Designing a nanobody against an Rrf2 family regulator

The target is a bacterial Rrf2 family transcriptional regulator: MLSITSQYALRALSHLARQTEGAVLGRDLAESVEIPANYLSKVLLVLRNAGLVDTTRGSGGGYRLRRPADEIRLIDVVELFEEISPGPHASLFEY

The starting nanobody, numbered sequentially along its chain, is: QVQLQESGGGLVQTGGSLRLSCKASGRIPAGYALAWSRQAPGKQREFVASISVLMGNTYYSGSVKGRFTVSRDNAKETVYLQMNDLKPEDSAVYYCAAGRSDTGILPEEDVRYWGRGTQVTVSS

Folding the sequences together gives this model.
């Protein structure tokens, strides 16, 4: 089961992946994905430091994906917020 | 792998103060909490205080709230427990702990890494 922080990160990235043009302001992103703004800003900082998200400053600033969405693996995101178990996450046979 | 090392325990008089440190080796994932737990002789280990890695929010057991303060120094990878107004019932081995936490509180069953513990003794 994914942590709430991992789920928030994936929700934010999914929203950014649907954007065709430009960056999304942090407050607009927080509203759209229903994540508290201060919590989201901390999550986005982790994602930026990992090279998954870019930021810009100024009146036209905001957040956008740094890589194409289809090049971002679930594990690339989840491992930032929790340790990956060698068993359940890797097995299709877990019941 | 994370290793946790506590220090700062010792003997102190009732009403006194003591500061515990817990140094972490290795990276702590952003979804983790760092916590202090304690175990007195003949008792079960109990939660004392925690701090979330991502948000820095703090949580305290009722028995220590207002007297103890948990804090973190990111630059030194160190968590502190400032203990003020100490009482004989605070005497215990204090353990540093780390584990995933959605709430910022870290129950014993969710702890992934334990430190070796440091003894705090509060004399009458």
């Amino acid at each position: 089961m994914l942590s709430i922080t991992s789920q928030y990160a994936l929700r934010a990235l999914s929203h950014l992946a649907r954007q065709t043009e430009g960056a999304v302001l942090g407050r607009d992103l927080a509203e759209s994905v229903e994540i508290p703004a201060n919590y989201l800003s901390k999550v986005l900082l982790v994602l930026r430091n990992a090279g998954l998200v870019d930021t810009t400053r100024g009146s036209g600033g905001g957040y956008r994906l740094r890589r194409p969405a289809d090049e971002i693996r679930l594990i690339d995101v989840v491992e930032l917020f929790e340790e990956i178990s060698p068993g359940p996450h890797a097995s299709l046979f877990e019941y | 792998q994370v290793q946790l090392q506590e220090s700062g325990g010792g003997l102190v008089q009732t009403g006194g103060s003591l500061r515990l440190s817990c140094k972490a080796s290795g990276r702590i994932p952003a979804g983790y909490a760092l916590a202090w737990s304690r175990q007195a002789p003949g008792k079960q280990r109990e939660f004392v205080a925690s701090i979330s890695v991502l948000m820095g929010n703090t949580y305290y057991s009722g028995s220590v709230k207002g007297r103890f303060t948990v804090s973190r120094d990111n630059a030194k990878e160190t968590v502190y427990l400032q203990m003020n107004d100490l009482k004989p019932e605070d005497s215990a081995v204090y353990y540093c702990a780390a584990g995933r936490s959605d709430t910022g509180i870290l129950p014993e069953e969710d702890v992934r890494y334990w430190g070796r513990g440091t003894q705090v003794t509060v004399s009458s």

Every structure and outcome here reflects how a computer model sees the interface, and none comes from an experiment.

What happens when the binder's CDR1 loop gains a side chain, with G to L at position 31?

Result: A large predicted gain. G31 offers only a backbone hydrogen bond to target F81. Leucine keeps that bond and adds contact with target T5 and F81, probably burying nonpolar surface. Binder R27 also settles against target L80, while binder M55 and R100 lose some contacts. This design becomes the parent, on which further swaps are made.

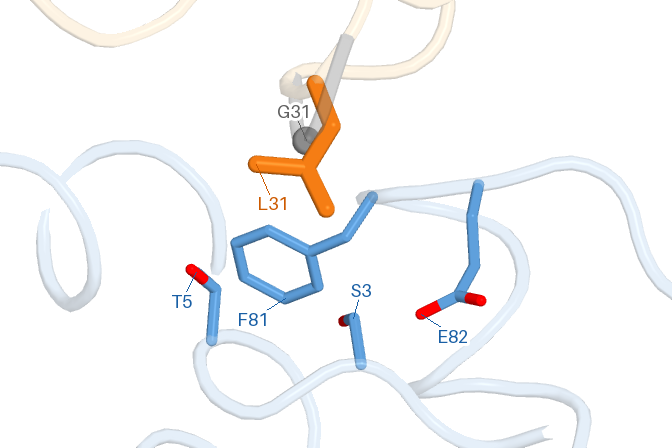
G to L at position 31, with the old residue gray, the new one orange, and target S3, T5, F81 and E82 blue. In every panel, a dashed line is a polar contact in that particular model; the description keeps to bonds found in a majority of the models.

How does an aromatic ring fare in CDR2, with M to F at position 55?

Result: It scores below the parent. Phenylalanine meets target Y39 and K42 just as methionine does, but neighbouring binder L54 loses touch with Y39. The rigid ring may disturb a fit that flexible methionine allows. M55 stays.

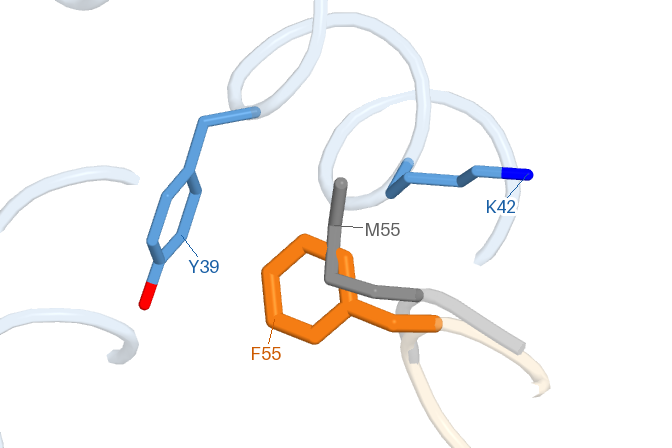
M to F at position 55, beside target Y39 and K42.

What if L to A at position 31 is paired with R to Y at position 100, in CDR3?

Result: The pair is predicted to be very damaging, and the binder can no longer be placed reliably. Alanine lacks leucine's reach toward target T5 and F81, and tyrosine removes a positive charge that only grazes target S3 and E82. Either could matter, and neither is kept.

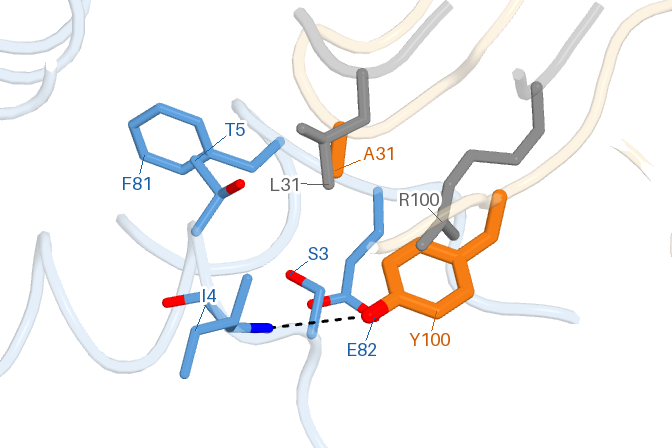
L to A at position 31 and R to Y at position 100, with target S3, I4, T5, F81 and E82.

What does removing a hydroxyl from CDR1 do, with Y to F at position 32?

Result: The variant is predicted to bind more tightly and becomes the parent. The ring still rests against target E83, though its hydrogen bond to that residue goes, as does binder P29's contact with target F81. The hydroxyl appears dispensable, but the contacts do not explain the gain.

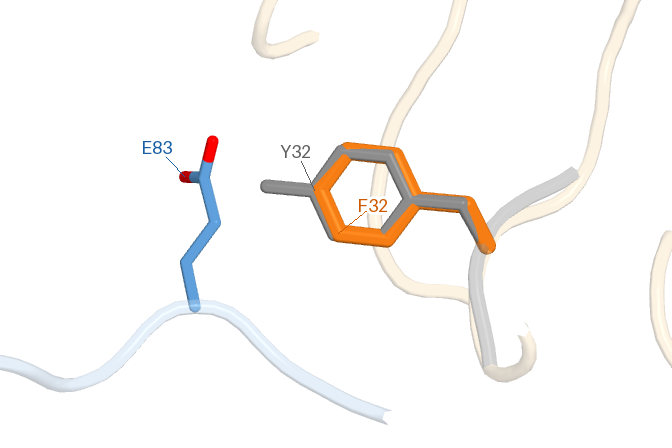
Y to F at position 32, beside target E83.

How does CDR2 respond to L to G at position 54?

Result: A large predicted loss, with no dependable model of the complex. In the parent, L54 lies against Y39, K42 and V43 on a target helix. Glycine probably leaves that surface uncovered and loosens the loop. L54 stays.

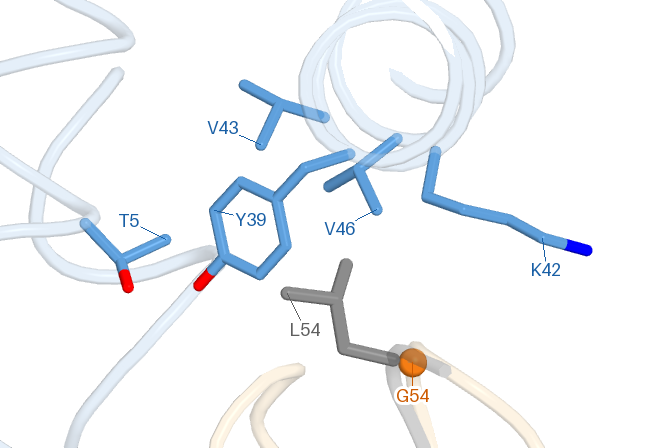
L to G at position 54, overlaid on the parent's pose near target Y39, K42 and V43.

What about a polar side chain in CDR1, with L to N at position 31?

Result: It comes out far behind in the prediction, and its placement is uncertain. Asparagine is close to leucine in size, but its amide needs hydrogen-bond partners that the ring of target F81 is ill suited to supply. Size alone seems insufficient, and L31 remains.

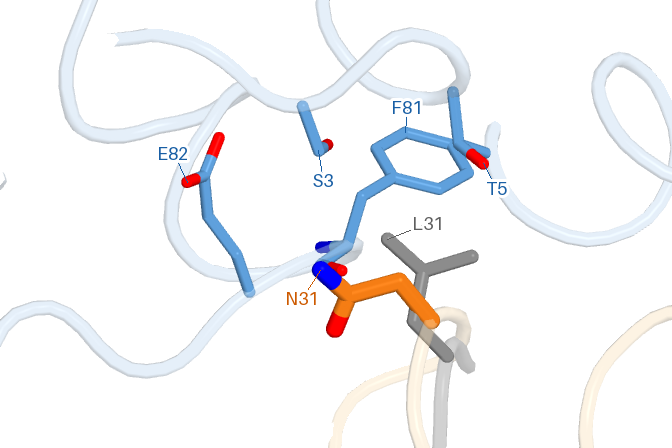
L to N at position 31, with target S3, T5, F81 and E82.

What follows from L to F at position 31 together with Y to N at position 113, in CDR3?

Result: The design scores far below the parent, with no convincing arrangement on the target. Phenylalanine may crowd the space by target T5 and F81, while asparagine gives up the tyrosine that touches and hydrogen-bonds to target E83. This round cannot separate the effects, and both swaps are dropped.

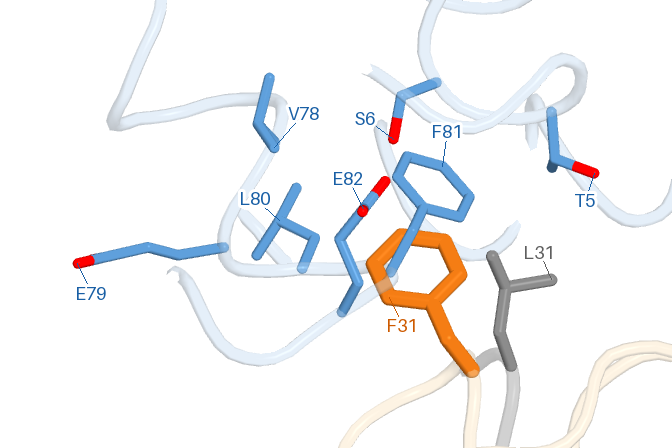
L to F at position 31, overlaid on the parent's pose near target T5, S6 and V78 through E82.

How does a larger residue suit the target helix, with L to Y at position 54?

Result: It is predicted to bind much more weakly and is set aside. No trustworthy pose emerges, but a rigid ring with a polar tip may fit poorly where leucine meets target Y39, K42 and V43.

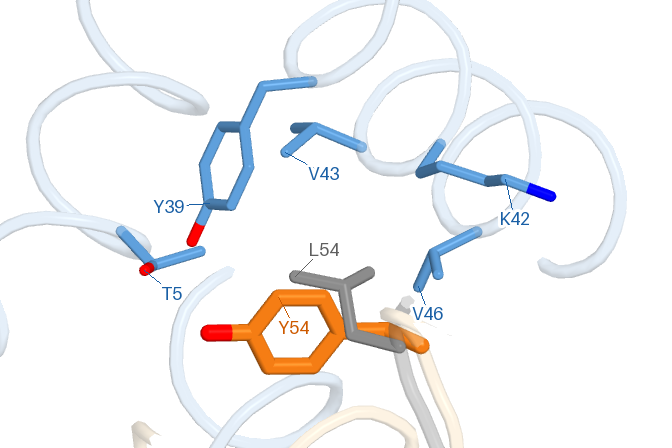
L to Y at position 54, overlaid on the parent's pose near target Y39, K42, V43 and V46.

What if one positive residue replaces another in CDR1, with R to K at position 27?

Result: The swap is predicted to be tolerated, scoring about level with the parent. Arginine leans on target L80, whereas lysine finds no lasting contact, suggesting that arginine's contribution is modest. The parent keeps R27.

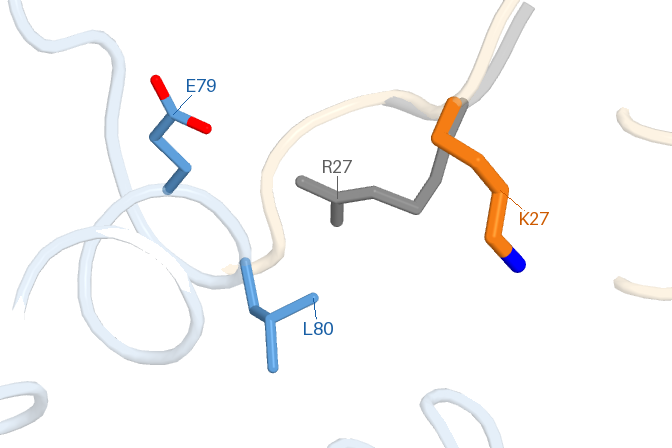
R to K at position 27, beside target E79 and L80.

What comes of combining F to L at position 32 with L to D at position 54?

Result: A large predicted loss, leaving the binder without a clear placement. The first swap removes the ring against target E83. The second puts a short, charged group by target Y39 and V43, where shedding water could be costly despite nearby target K42. Their shares of the loss are unknown, and neither carries forward.

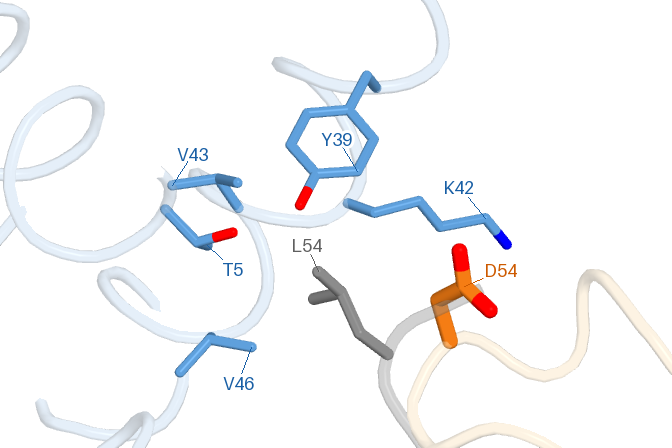
L to D at position 54, overlaid on the parent's pose near target Y39, K42 and V43.

With binder F32 in place, what does reverting L to G at position 31 do?

Result: It scores below the parent. The backbone hydrogen bond to target F81 survives, but the side-chain contacts with target T5 and F81 vanish. New contacts elsewhere, including binder P29 with target F81 and binder A30 with target V46, apparently fail to compensate. Leucine stays.

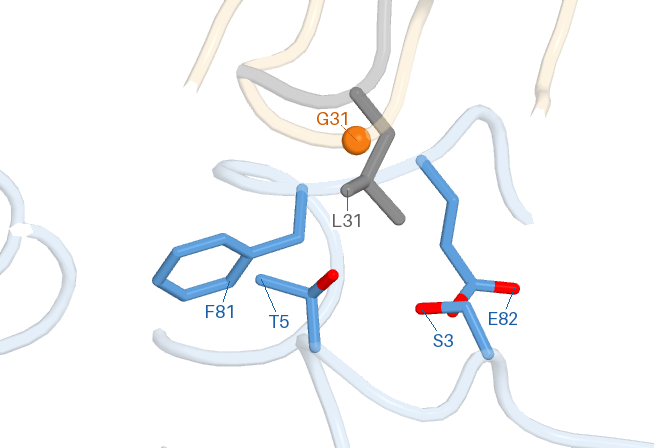
L to G at position 31, with target S3, T5, F81 and E82.

How does a broader ring compare, with F to W at position 32?

Result: It comes out about even in the prediction. Tryptophan lies against target E83 as phenylalanine does, while binder Y113 loses its close packing there. There seems to be room for the extra bulk but no net benefit, so F32 remains.

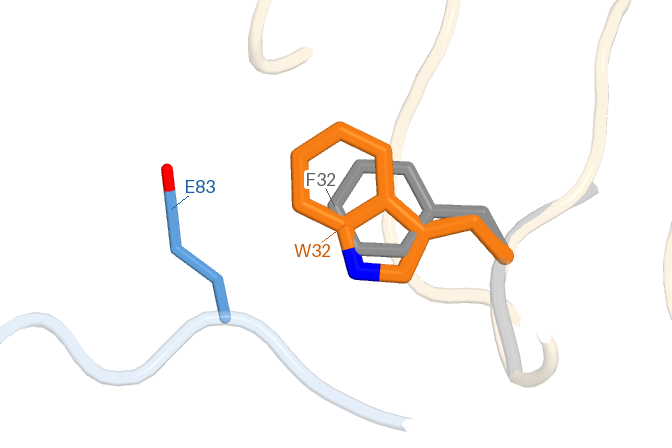
F to W at position 32, beside target E83.

What if L to G at position 31 comes with D to S at position 102, in CDR3?

Result: The pair is predicted to be very damaging and is discarded, with no reliable pose. Glycine alone costs less, which implicates the serine even though D102 has no stable target contact in the parent. In the starting design, which also has G31, D102 touches target S3 and I4, so it may matter more when leucine is absent.

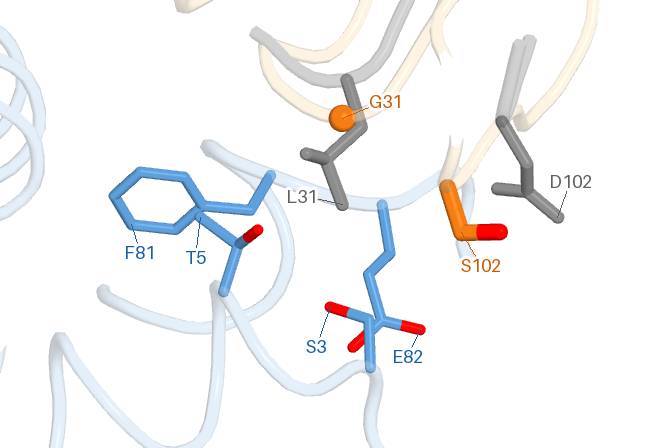
L to G at position 31 and D to S at position 102, with target S3, T5, F81 and E82.

What does the largest side chain do, with L to W at position 31?

Result: It scores far below the parent, and the model cannot settle on a complex. Tryptophan is hydrophobic, but probably too bulky for the space leucine occupies by target T5 and F81. The parent stands.

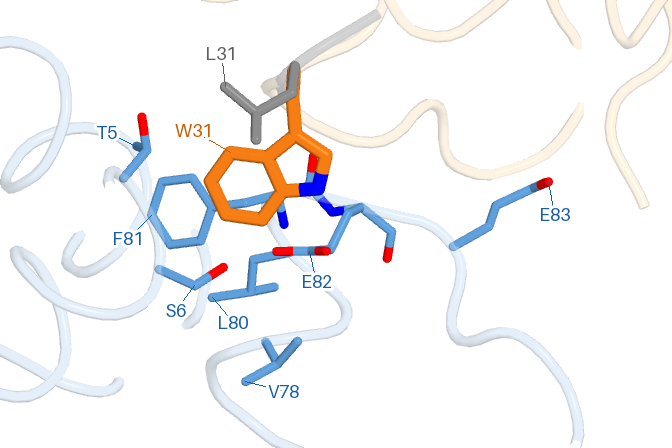
L to W at position 31, overlaid on the parent's pose near target T5, S6, V78 and F81.

How does L to M at position 31 fare alongside Y to E at position 113?

Result: A large predicted loss, and neither swap is kept. Methionine preserves leucine's contacts with target T5 and F81, but binder E113 loses the tyrosine's hold on target E83. Lost contact and repulsion between the glutamates are plausible causes, though neither swap is tested alone.

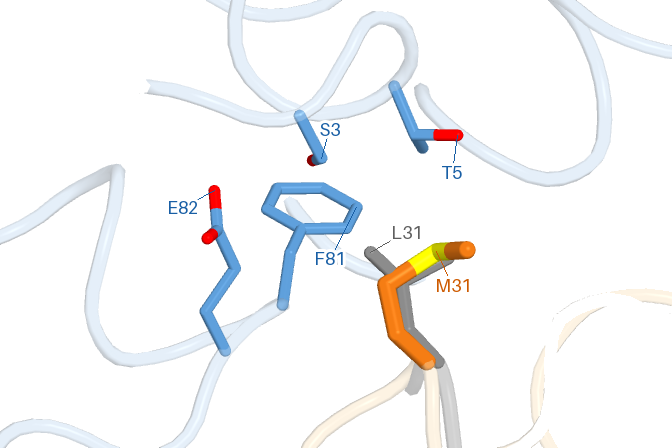
L to M at position 31, with target S3, T5, F81 and E82.

What happens in CDR1 with P to F at position 29?

Result: The variant is predicted to bind much more weakly. Phenylalanine keeps proline's contact with target E82 and also reaches target E83, but binder Y113 no longer nestles against E83. The ring may compete with Y113, or the loop may need proline's stiffness. P29 stays.

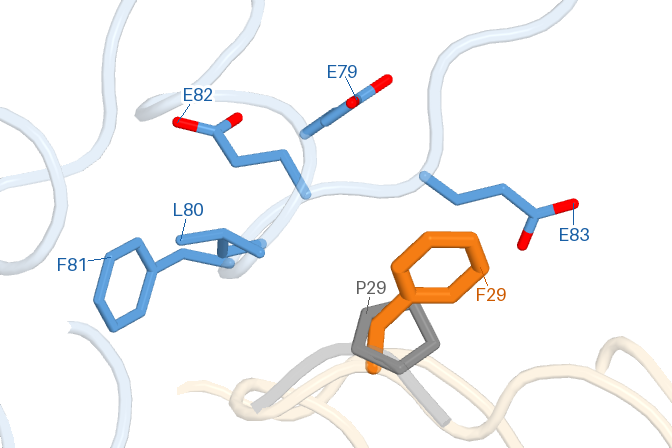
P to F at position 29, beside target E79 through E83.

What about a ring without a hydroxyl in CDR2, with L to F at position 54?

Result: It comes out behind in the prediction and is not kept. Phenylalanine retains target Y39, K42 and V43 as partners and adds target T5, V46 and F81. The wider contact does not explain the loss, though an awkward fit for rings would agree with the tyrosine round.

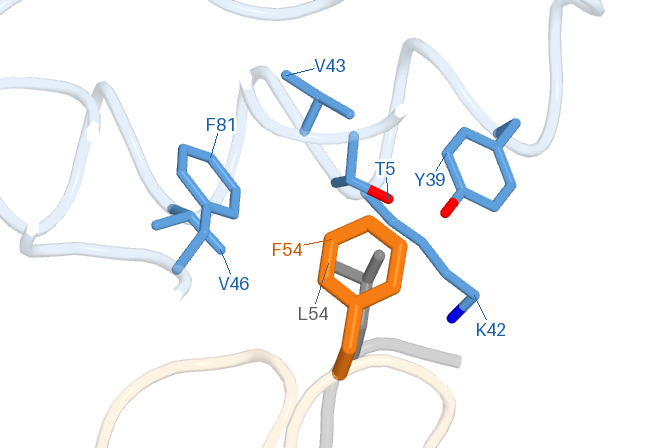
L to F at position 54, among target T5, Y39, K42, V43, V46 and F81.

What comes of R to Y at position 27 together with L to M at position 54?

Result: The pair is predicted to be advantageous and gives the new parent. Y27 keeps the contact with target L80 and adds a hydrogen bond to its backbone. M54 reaches the same target residues as F54, perhaps with less strain because its chain can bend. Binder P29 also gains contact with target F81, and binder A30 with target V46. Neither swap can be credited alone.

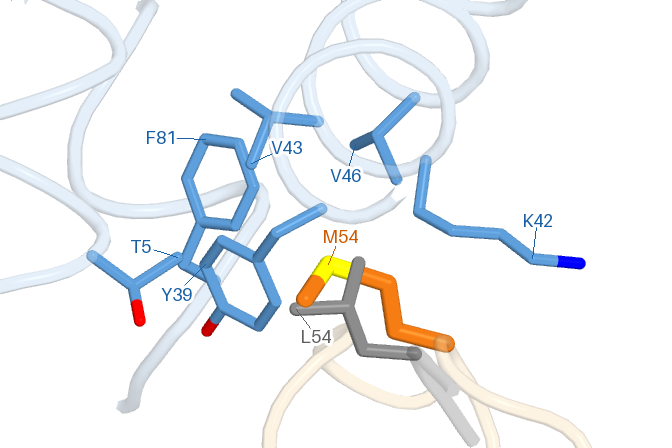
L to M at position 54, among target T5, Y39, K42, V43, V46 and F81.

How does a constrained backbone fare, with L to P at position 31?

Result: A large predicted loss, with no credible placement. Proline lacks a backbone NH and restricts the loop's shape, so it may disrupt both the hydrogen bond to target F81 and the fit against target T5. L31 stays.

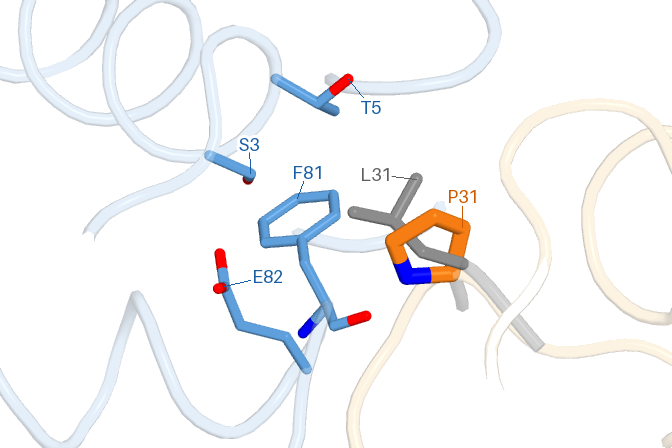
L to P at position 31, overlaid on the parent's pose near target S3, T5, F81 and E82.

The best design overall carries R to Y at position 27, G to L at position 31, Y to F at position 32 and L to M at position 54. It scores far above the start, with a confidently predicted interface. Its sequence is: QVQLQESGGGLVQTGGSLRLSCKASGYIPALFALAWSRQAPGKQREFVASISVMMGNTYYSGSVKGRFTVSRDNAKETVYLQMNDLKPEDSAVYYCAAGRSDTGILPEEDVRYWGRGTQVTVSS

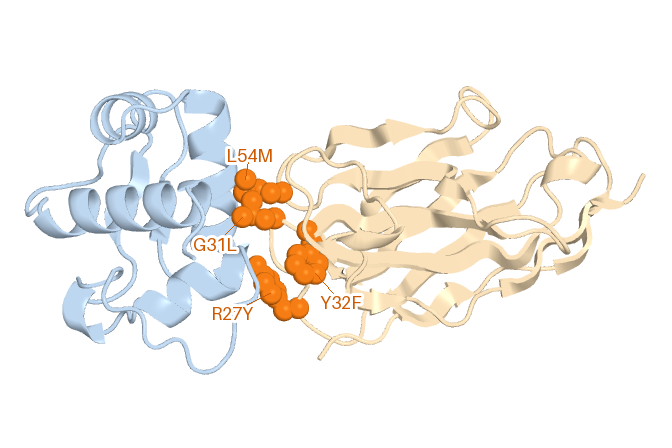
The final complex, with the target pale blue, the binder pale orange and the changed side chains as orange spheres.

The predictions favor a binder whose CDR1 follows target L80 through E83, with backbone hydrogen bonds from binder A30 and L31. Position 31 does best with a medium, nonpolar side chain against target T5 and F81, and leucine beats glycine, asparagine, proline and tryptophan as single swaps. Position 29 prefers proline to phenylalanine, and position 32 suits phenylalanine or tryptophan. Position 27 is more permissive, with tyrosine beside target L80 in the best design.

In CDR2, the predictions favor flexible, nonpolar side chains against the helix bearing target Y39 and K42: methionine or leucine at position 54, and methionine at 55. In CDR3, the best design keeps Y113's hydrogen bond and R112's salt bridge to target E83, although R112 is never varied and Y113 changes only in pairs. The predictions argue against rings at positions 54 and 55, against stripping the side chain from 31 or 54, and against assuming that a residue fits better because it touches more of the target.